# Designing an antibody against a bacterial carrier domain: a residue-by-residue walkthrough

Start with Phe44 of the target. It is a bulky aromatic residue in a helix, with acidic Asp45, Glu47 and Asp48 close behind it in the sequence. A binder here has to deal with grease and negative charge side by side. Lys7, on another helix, adds a positive charge to a site that also holds Glu3 and Glu10.

The target is a carrier domain-containing protein from Bacteria, and the sequence shown may be only one domain of it. Carrier domains typically hold reaction intermediates on a flexible arm attached to a serine.

Target sequence: MDEVGTKIVEILKKHMKEPRDDISLSTPLTDLKIESLDLAMIVFDIEDTFGIEIPYNANEDVEDFKTVGSVVDRVKDLMAKGPEAAGAKA

The binder is an antibody Fv, a heavy-chain and a light-chain variable domain. Residues are numbered straight along each chain, not by an antibody scheme.

Starting design: VH: EVQLVQSGAEVKKPGSSVKVSCKASGYIYTFSLMHWVRQAPGQSLEWIGYIQAYYGRIDYNQKFKNRATLTVDNPTNTAYMELSSLRSEDTAFYYCVNQEFFKYYWGQGTLVTVSS VL: DIQLTQSPSTLSASVGDRVTITCRASESLSLLLILSITWFQQKPGKAPKLLMYALSILESGVPSRFSGSGSGTEFTLTISSLQPDDFATYYCQQRRSARWSFGQGTKVEVK

Structure prediction before any mutation:
């Protein structure tokens, strides 16, 4: 698990009632018992940690937030696709 | 623990350009963001933009988008901010600020004076 | 895009006073924008120092006499009992998506 994955697991553990040491990229987020309010705090922590903007709608439409691995992939994608540099287009 | 050392003070004429360097030493987090902020003497802080070296991601404050250029030189761990078409109101201290997660590391500042 | 306006611009106070600094956003902020509210302390000739992030979370080593709160458009930094080290200029910031906006600052000076 790379640095991004490691940090995301740290953030997820911060918001779990019973932190686990067996979290992997294949772990479903539903196994972590995260409530909707906690999801908003997790999204904030991820955005603040990585300097990105995650499209978020209360209890809805956080695409690709199904497994820990999909969260990691989405975060990496957002880090790579940030606001355009001079001369680049989205 | 990253340490940021900026280039020295500069005196420039209106209409010219300035390029401020910011050399990072120590451990640099792979996905850290290098921000640039300025502060005119006795004035508030003003965000210029950031560059993230790993992906080449750049974002600018709209005010500076047409005059500022942020770059990095990865072999030397040095970031650069170039501001063109200088005016007297660009006289300020220019800071690089490394964002590593929740932590912020500030350079010592570079005074750029624009006068005729 | 979010403009932050601080009040007062200058505040005269004595050691031991309770000090409140207000930061007002140009529009009502969403939950994520509220969580991006950050406070810095700056002393003359030095770079700003992070005091507080995520509206109310103290940076490591910051004394507990500092606290933050707010909602909607209005956010406050409170110093419960002003100490000599606290005479400085304070800035609020929003930093969502690494796009930073700063308030114009509030100078806390000796009465």
């Amino acid at each position: 698990m790379d640095e991004v994955g490691t940090k995301i697991v740290e953030i997820l553990k911060k918001h779990m009632k019973e932190p686990r040491d067996d979290i992997s990229l294949s772990t479903p987020l539903t196994d972590l018992k995260i409530e909707s309010l906690d999801l908003a705090m997790i999204v904030f922590d991820i955005e603040d940690t990585f300097g990105i903007e995650i499209p978020y709608n209360a209890n809805e439409d956080v695409e690709d937030f199904k497994t820990v691995g999909s969260v990691v992939d989405r975060v990496k994608d957002l880090m790579a696709k940030g606001p355009e540099a001079a001369g680049a287009k989205a | 623990e990253v340490q940021l050392v900026q280039s020295g003070a500069e005196v420039k004429k209106p209409g010219s350009s300035v390029k401020v360097s910011c050399k990072a030493s120590g451990y640099i987090y792979t996905f850290s963001l290098m921000h640039w902020v300025r502060q005119a003497p006795g004035q508030s802080l003003e965000w210029i933009g950031y560059i993230q070296a790993y992906y080449g991601r750049i974002d600018y404050n709209q005010k500076f988008k047409n005059r500022a250029t942020l770059t990095v030189d990865n072999p030397t761990n040095t970031a650069y901010m170039e501001l063109s078409s200088l005016r007297s109101e660009d006289t300020a201290f220019y800071y690089c600020v490394n964002q590593e997660f929740f932590k912020y590391y500030w350079g010592q500042g570079t005074l750029v004076t624009v006068s005729s | 895009d979010i403009q932050l306006t601080q009040s007062p611009s200058t505040l005269s106070a004595s050691v031991g006073d309770r000090v409140t600094i207000t930061c007002r956003a140009s529009e009502s902020l969403s939950l994520l924008l509220i969580l991006s509210i950050t406070w810095f302390q700056q002393k003359p000739g030095k770079a700003p120092k992070l005091l507080m992030y995520a509206l109310s979370i103290l940076e490591s080593g910051v004394p507990s006499r500092f606290s933050g709160s707010g909602s909607g458009t209005e956010f406050t930094l409170t110093i419960s009992s002003l100490q000599p080290d606290d005479f400085a200029t304070y800035y609020c910031q929003q930093r969502r998506s690494a796009r930073w906006s700063f308030g114009q600052g509030t100078k806390v000076e000796v009465k």

All the structures and binding outcomes below were computed by a structure prediction model; nobody measured them in an assay. The starting design had no reliably predicted placement on the target, so its contacts could not be read at first.

## 1. Heavy-chain Phe102→Leu + light-chain Arg95→Asn + light-chain Arg96→Leu

These swaps sat in the third loops of both chains, CDR-H3 and CDR-L3. What the old residues touched was unknown, for want of a trustworthy pose. Together they removed an aromatic ring and two positive charges.

As a result of the three swaps, predicted affinity toward the target was lost, and the starting design stayed the running best. The mutant had no dependable pose either, so contacts can't explain the drop. Losing two positive charges may have hurt against such an acidic site, but that is only an inference.

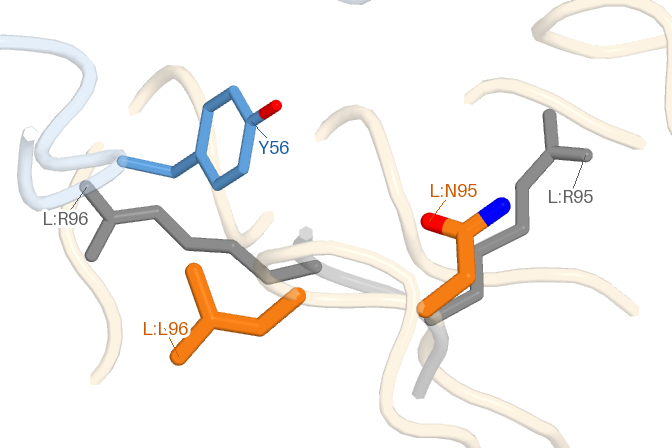
Light-chain Arg96→Leu and Arg95→Asn near target Tyr56, with the old side chains gray, the new ones orange, the target's residues blue, and the old binder laid onto the new pose. Throughout, dashed lines are the polar contacts of just the one model drawn; only those that persist from model to model count as bonds in the text.

## 2. Heavy-chain Tyr29→Phe + light-chain Ser36→Gly

Tyr29 was in CDR-H1 and Ser36 in CDR-L1. Their earlier contacts were again unknown. One swap removed a hydroxyl from an aromatic ring, and the other removed a small polar side chain altogether.

Against the target, this mutant was predicted to perform far better than the running best, and it took over that role. The model now gave a usable pose, but heavy-chain Phe29 had no lasting contact with the target and light-chain Gly36 only grazed target Phe44. The contacts don't explain so large a gain, nor do they show which swap mattered.

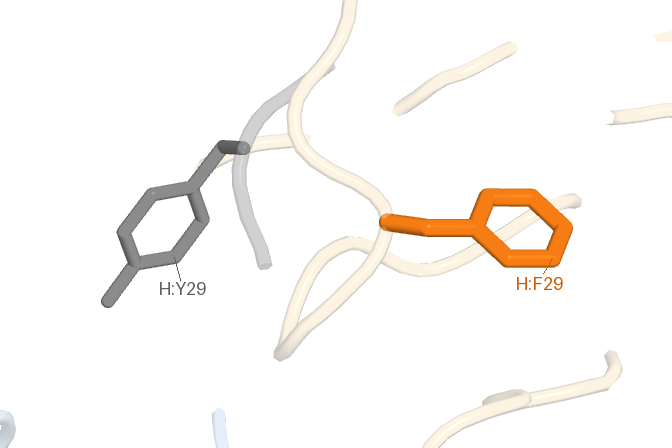
Heavy-chain Tyr29→Phe, with the old binder laid onto the new pose and no target residue close enough to be drawn.

## 3. Light-chain Leu35→Ile + light-chain Gly36→Thr

Both positions were in CDR-L1. Leu35 lay against target Ala40, Met41 and Phe44, while Gly36 just reached Phe44. The first swap changed the shape of a greasy side chain; the second put a branched, polar one where there had been none.

After these swaps, the binder was predicted to bind far more loosely, so the running best was kept. The reliable pose was gone, leaving no new contacts to read. Added bulk at position 36, close to Phe44, is a possible reason, though Leu35 changed at the same time.

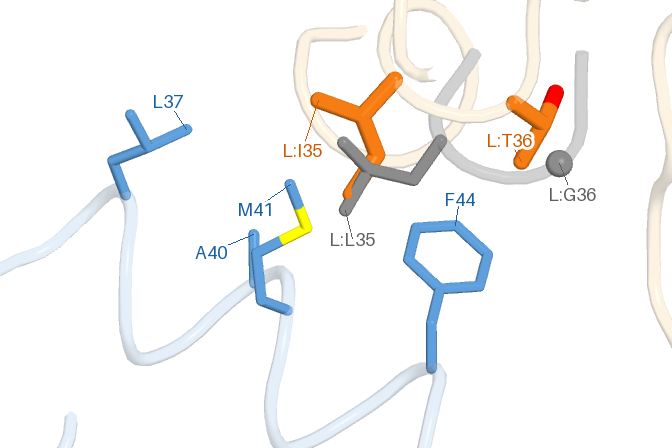
Light-chain Leu35→Ile and Gly36→Thr, with target Leu37, Ala40, Met41 and Phe44.

## 4. Heavy-chain Ala53→Gly + light-chain Arg95→Tyr

Heavy-chain Ala53, in CDR-H2, made only marginal contact with target Ala88. Light-chain Arg95, in CDR-L3, did two jobs: it lay against target Phe44 and formed a salt bridge with target Asp48.

With both swaps in place, the binder plausibly bound the target much worse, by prediction, and the running best did not change. Tyr95 still covered Phe44, but the salt bridge was gone, and Gly53 had no steady contact. The pose also shifted: heavy-chain Phe101 picked up Phe44, while heavy-chain Phe31, Tyr55 and Ile58 lost target Lys7, Val4 and Ala86. A likely reason is that tyrosine carries no positive charge to pair with Asp48.

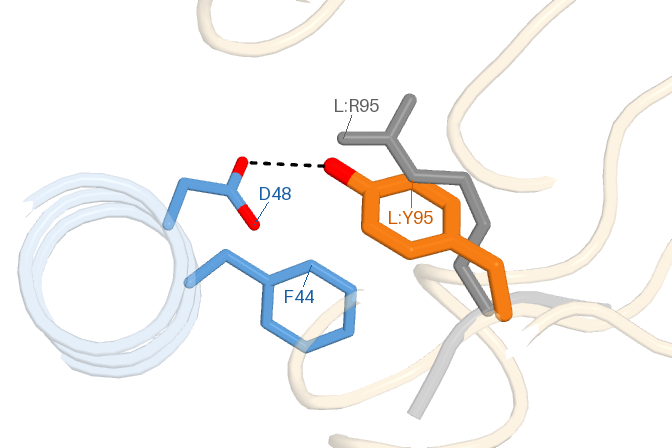
Light-chain Arg95→Tyr beside target Phe44 and Asp48, with the old binder laid onto the new pose.

## 5. Heavy-chain Phe31→His + heavy-chain Tyr55→Glu

Phe31, in CDR-H1, rested on target Glu3 and Lys7. Tyr55, in CDR-H2, covered target Val4, Phe50 and Met79, a mostly greasy patch.

As a result of these swaps, predicted affinity toward the target was lost, and the running best stood. His31 kept Lys7, adding a hydrogen bond to it through its own backbone, but let go of Glu3. Glu55 kept only Met79. In the shifted pose, heavy-chain Ile58 lost target Ala86 and light-chain Leu32 lost target Tyr56. A charged glutamate probably suited the greasy patch poorly, though the two swaps were not separated.

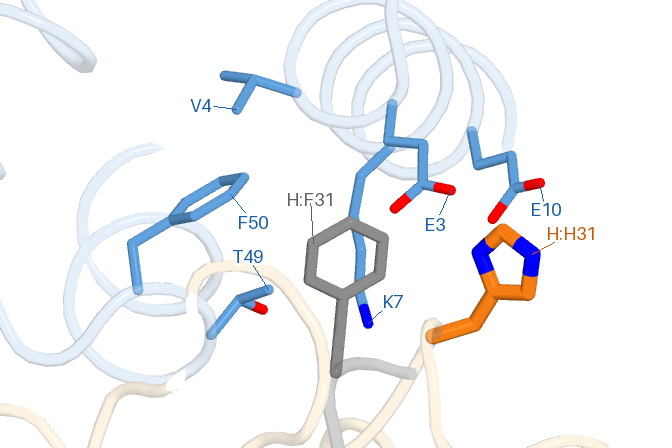
Heavy-chain Phe31→His, with target Glu3, Val4, Lys7, Glu10, Thr49 and Phe50.

## 6. Heavy-chain Phe101→Val + light-chain Leu32→Ile + light-chain Ala98→Ser

Heavy-chain Phe101, in CDR-H3, spread over target Lys14, His15, Met41 and Asp45. Light-chain Leu32, in CDR-L1, covered target Val43, Phe44 and Tyr56. Light-chain Ala98, in CDR-L3, gave a backbone hydrogen bond to target Asp48.

Against the target, the triple mutant was predicted to perform far worse than the running best, which was retained. No trustworthy pose survived, so the new contacts are unknown. Each swap was modest in chemical terms, and nothing here shows which one did the damage.

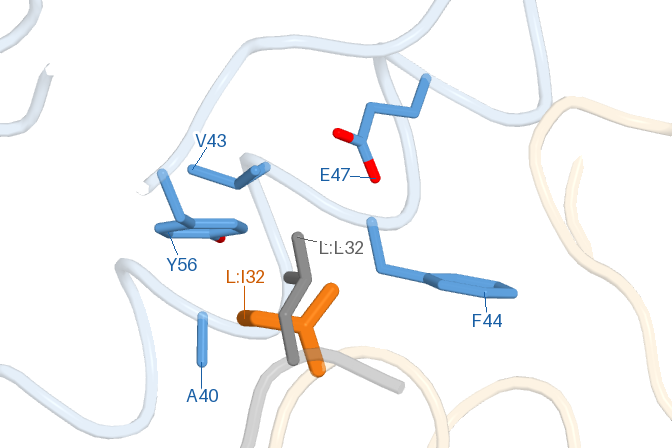
Light-chain Leu32→Ile, with target Ala40, Val43, Phe44, Glu47 and Tyr56.

## 7. Heavy-chain Glu100→Ala + light-chain Ser97→Arg

Heavy-chain Glu100, in CDR-H3, formed a salt bridge with target Lys7. Light-chain Ser97, in CDR-L3, used its side chain to hydrogen-bond the backbone of target Ile52.

After these swaps, the binder was predicted to bind far more loosely, and the running best carried on unchanged. The mutant had no dependable pose. Alanine has no charge to offer Lys7, which probably contributed, but the much larger arginine at position 97 could have done harm too.

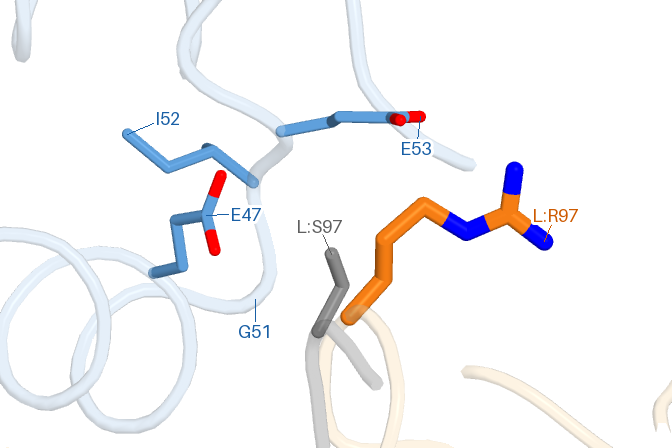
Light-chain Ser97→Arg, with target Glu47, Gly51, Ile52 and Glu53.

## 8. Light-chain Gly36→Arg + light-chain Ala98→Lys

Gly36 only grazed target Phe44, and Ala98 held target Asp48 through a backbone hydrogen bond. Both swaps put a long, positively charged side chain where there had been a tiny one, near an acidic stretch of the target.

With both in place, the binder plausibly bound the target much worse, again by prediction, so neither swap was carried forward. The confident pose disappeared. Positive charge alone evidently did not rescue the mutant in the model; the extra bulk may have been the problem.

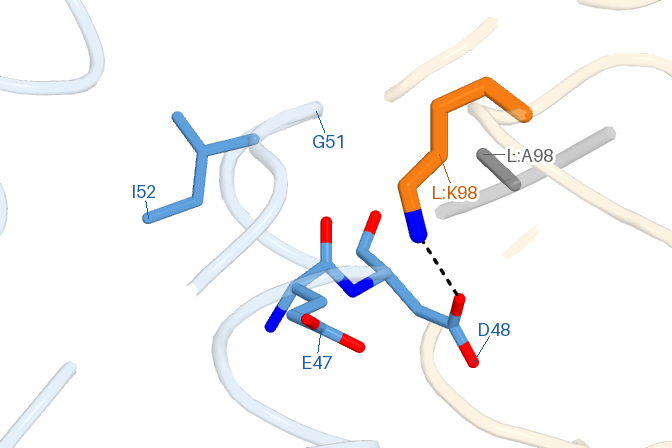
Light-chain Ala98→Lys, with target Glu47, Asp48, Gly51 and Ile52.

## 9. Heavy-chain Phe31→Tyr + heavy-chain Phe101→Leu

Phe31 rested on target Glu3 and Lys7, and Phe101 covered target Lys14, His15, Met41 and Asp45. One swap kept the ring and added a hydroxyl; the other replaced a ring with a smaller greasy side chain.

As a result of the pair, predicted affinity toward the target was gained, and this mutant became the running best. Tyr31 now touched Glu3, Val4, Lys7, Thr49 and Phe50, while Leu101 kept only Asp45. The pose shifted around Glu3: heavy-chain Tyr27 and the backbone of Thr30 hydrogen-bonded to it and Phe29 lay against it, while Tyr54 let it go. Tyr55 lost Phe50. The broader contact of Tyr31 may have helped, but the swaps came together.

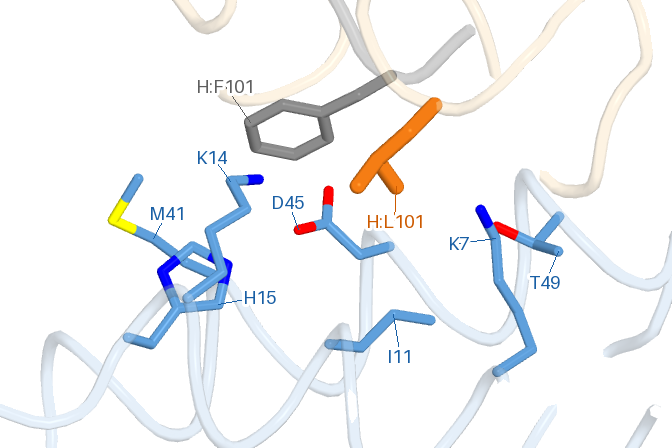
Heavy-chain Phe101→Leu, with target Lys7, Ile11, Lys14, His15, Met41, Asp45 and Thr49.

## 10. Heavy-chain Ile58→Thr + heavy-chain Leu101→Val

Ile58, in CDR-H2, had only a glancing contact with target Pro83. Leu101 rested on target Asp45.

Against the target, this mutant was predicted to perform on a par with the running best, which was therefore kept. Thr58 had no steady contact, and Val101 moved to Glu10 and Ile11. Heavy-chain Tyr27, Phe29 and Thr30 lost their Glu3 contacts, but Ile28 reached Glu3, Ser32 hydrogen-bonded to Lys7, and the light-chain Ala98 backbone bonded to Asp48. The losses and gains may simply have balanced.

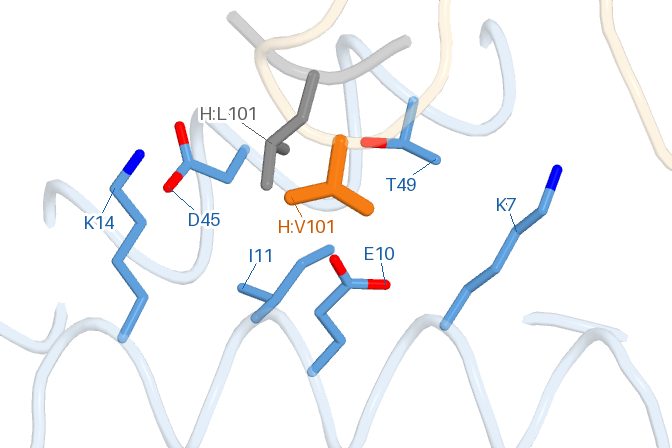
Heavy-chain Leu101→Val, with target Lys7, Glu10, Ile11, Lys14, Asp45 and Thr49.

## 11. Heavy-chain Tyr50→Pro + light-chain Gly36→Asn

Heavy-chain Tyr50, in CDR-H2, hydrogen-bonded through its side chain to the backbone of target Gly51. Light-chain Gly36 still just brushed target Phe44.

After these swaps, the binder was predicted to bind far more loosely, and the running best held. No reliable pose remained. Proline's side chain cannot make the hydrogen bond that Tyr50 made, a plausible cause, though position 36 had also gained bulk.

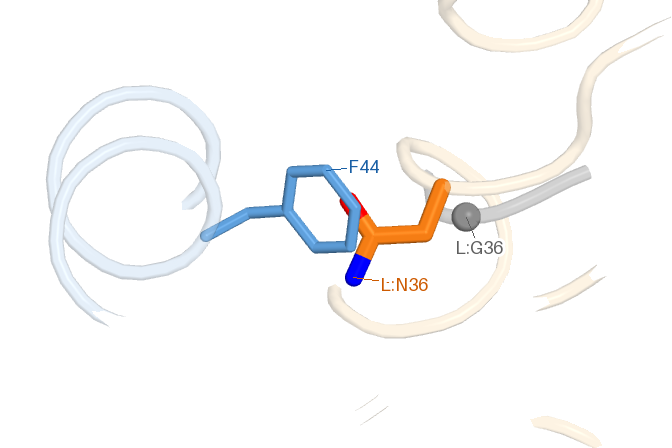
Light-chain Gly36→Asn beside target Phe44, with the variant laid onto the earlier design's pose.

## 12. Heavy-chain Arg57→Lys + light-chain Ala98→Ser

Heavy-chain Arg57, in CDR-H2, hydrogen-bonded through its side chain to the backbone of target Gly51 and lay against Met79, Gly82 and Pro83. Light-chain Ala98 sat at the edge of Glu47, Asp48 and Gly51.

With both swaps made, the binder plausibly bound the target much worse, according to the model, and the running best stayed put. Yet Lys57 kept the bond to Gly51 and its contacts with Gly82 and Pro83, losing only Met79. Ser98 even gained a side-chain hydrogen bond to the backbone of Asp48, while heavy-chain Tyr27 lost its bond to Glu3. These changes look too small to account for the drop.

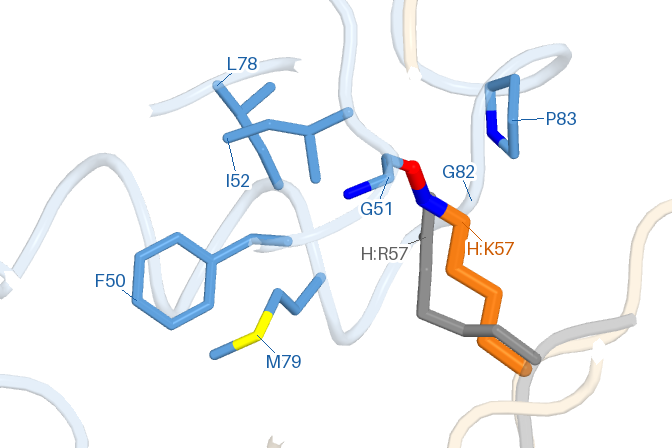
Heavy-chain Arg57→Lys, with target Phe50, Gly51, Ile52, Leu78, Met79, Gly82 and Pro83.

## 13. Heavy-chain Tyr55→Phe + heavy-chain Phe102→Asp + light-chain Leu32→Ile

Heavy-chain Tyr55 lay on target Met79, and heavy-chain Phe102 on target Lys14. Light-chain Leu32 covered target Val43 and Phe44.

As a result of the three swaps, predicted affinity toward the target was gained, and the mutant became the running best. Phe55 stayed on Met79, Asp102 had no steady contact, and Ile32 rested on Ala40 and Phe44. Two greasy contacts were thus preserved in slightly different form, but the contacts don't reveal where the gain came from.

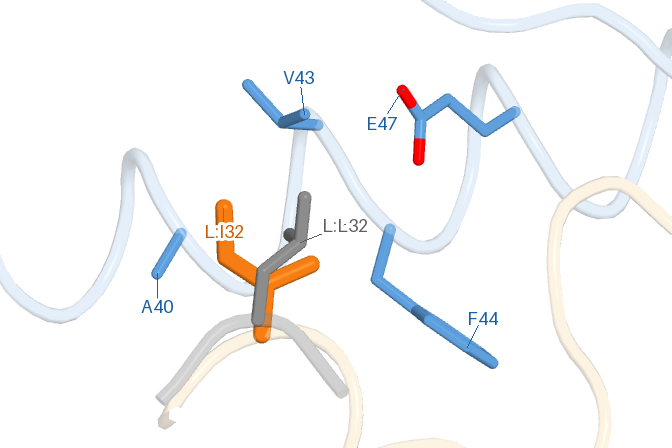
Light-chain Leu32→Ile, with target Ala40, Val43, Phe44 and Glu47.

## 14. Heavy-chain Tyr104→Phe + light-chain Leu35→Lys

Heavy-chain Tyr104, in CDR-H3, had no steady contact with the target. Light-chain Leu35 rested on target Met41 and Phe44.

Against the target, the mutant was predicted to perform on a par with the running best, so that design was kept. Phe104 still touched nothing steadily, and Lys35 held both Met41 and Phe44. Heavy-chain Asp59 now came near target Glu84, a like-charge pairing. The long carbon chain of lysine probably stood in for leucine.

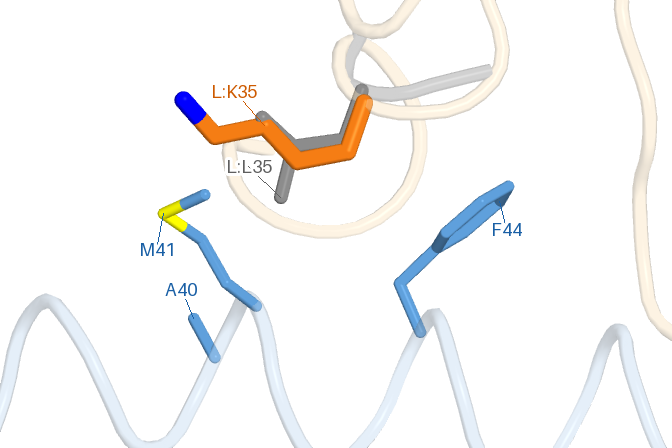
Light-chain Leu35→Lys, with target Ala40, Met41 and Phe44.

## 15. Heavy-chain Arg57→Leu + light-chain Leu35→Pro

In the running best, the side chain of heavy-chain Arg57 hydrogen-bonded to the backbones of target Phe50, Gly51 and Met79, and also lay on Met79. Light-chain Leu35 covered Met41 and Phe44.

After these swaps, the binder was predicted to bind far more loosely, and the running best was not replaced. The confident pose was lost. Leucine's side chain cannot hydrogen-bond, which likely mattered at position 57, though proline at 35 may have added to the damage.

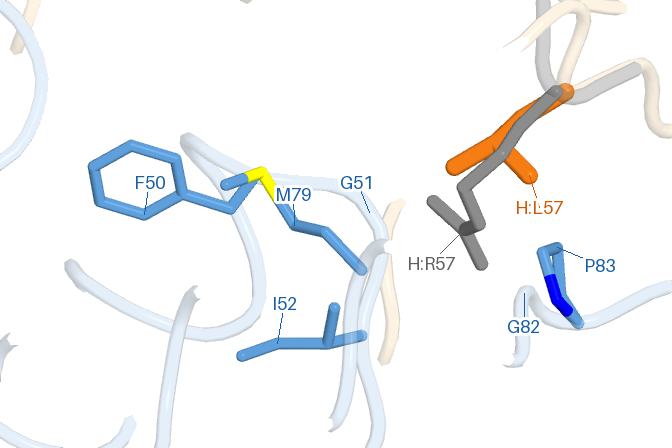
Heavy-chain Arg57→Leu, with target Phe50, Gly51, Ile52, Met79, Gly82 and Pro83.

## 16. Heavy-chain Arg57→Glu + light-chain Ile32→Tyr + light-chain Ser97→Thr

Arg57 again held the backbones of Phe50, Gly51 and Met79. Light-chain Ile32 rested on Ala40 and Phe44, and the side chain of light-chain Ser97 hydrogen-bonded to the backbone of Ile52.

With all three swaps in place, the binder plausibly bound the target much worse, as predicted, and the running best survived. No dependable pose was left. Reversing the charge at position 57 on an acid-rich target is a reasonable suspect, but the three swaps can't be separated.

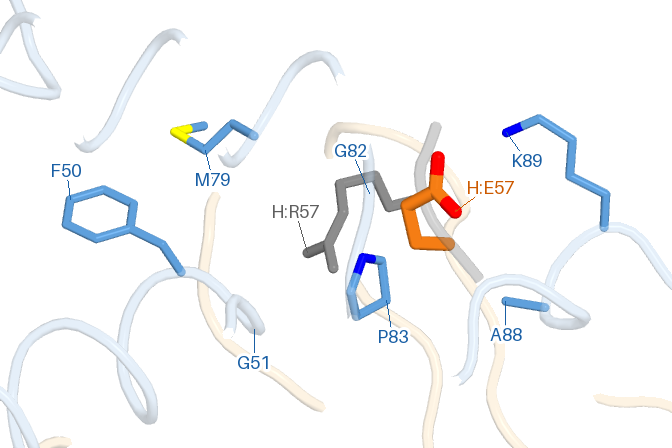
Heavy-chain Arg57→Glu, with target Phe50, Gly51, Met79, Gly82, Pro83, Ala88 and Lys89.

## The best design, and what this target wants

The overall best was the mutant from trial 13, predicted to bind far better than the starting design. It combined heavy-chain Tyr29→Phe, Phe31→Tyr, Tyr55→Phe, Phe101→Leu and Phe102→Asp with light-chain Leu32→Ile and Ser36→Gly.

Final design: VH: EVQLVQSGAEVKKPGSSVKVSCKASGYIFTYSLMHWVRQAPGQSLEWIGYIQAYFGRIDYNQKFKNRATLTVDNPTNTAYMELSSLRSEDTAFYYCVNQELDKYYWGQGTLVTVSS VL: DIQLTQSPSTLSASVGDRVTITCRASESLSLILILGITWFQQKPGKAPKLLMYALSILESGVPSRFSGSGSGTEFTLTISSLQPDDFATYYCQQRRSARWSFGQGTKVEVK

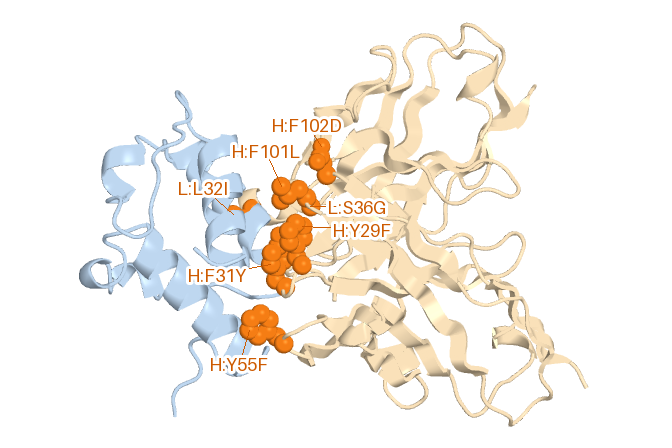
The whole final complex, with the target pale blue, the binder pale orange, and the side chains that differ from the start as orange spheres.

For the light chain, the predictions favored greasy cover over Phe44: leucine or isoleucine at position 32, and at 35 leucine or a lysine whose carbon chain could do the same work. Arg95 suited the spot where Phe44 meets Asp48, and both mutants that lost it fared worse. Glycine looked best at 36, since threonine, arginine and asparagine all came with large predicted losses, though always alongside another swap. Small residues also looked safest at 97 and 98, with the same caveat.

For the heavy chain, the predictions favored an aromatic residue at 31, ideally tyrosine, next to Glu3 and Lys7. Another aromatic suited position 55 over Met79, where glutamate came with a loss. Glu100 matched Lys7, Tyr50 held the backbone of Gly51, and Arg57 looked hard to replace: lysine, leucine and glutamate all came with large losses, never tested alone. Position 101 tolerated leucine or valine in the later designs.

What to avoid, on these predictions, was bulk at light-chain 36, lost charge pairs with Asp48 and Lys7, and acidic side chains on the greasy patch or in place of Arg57.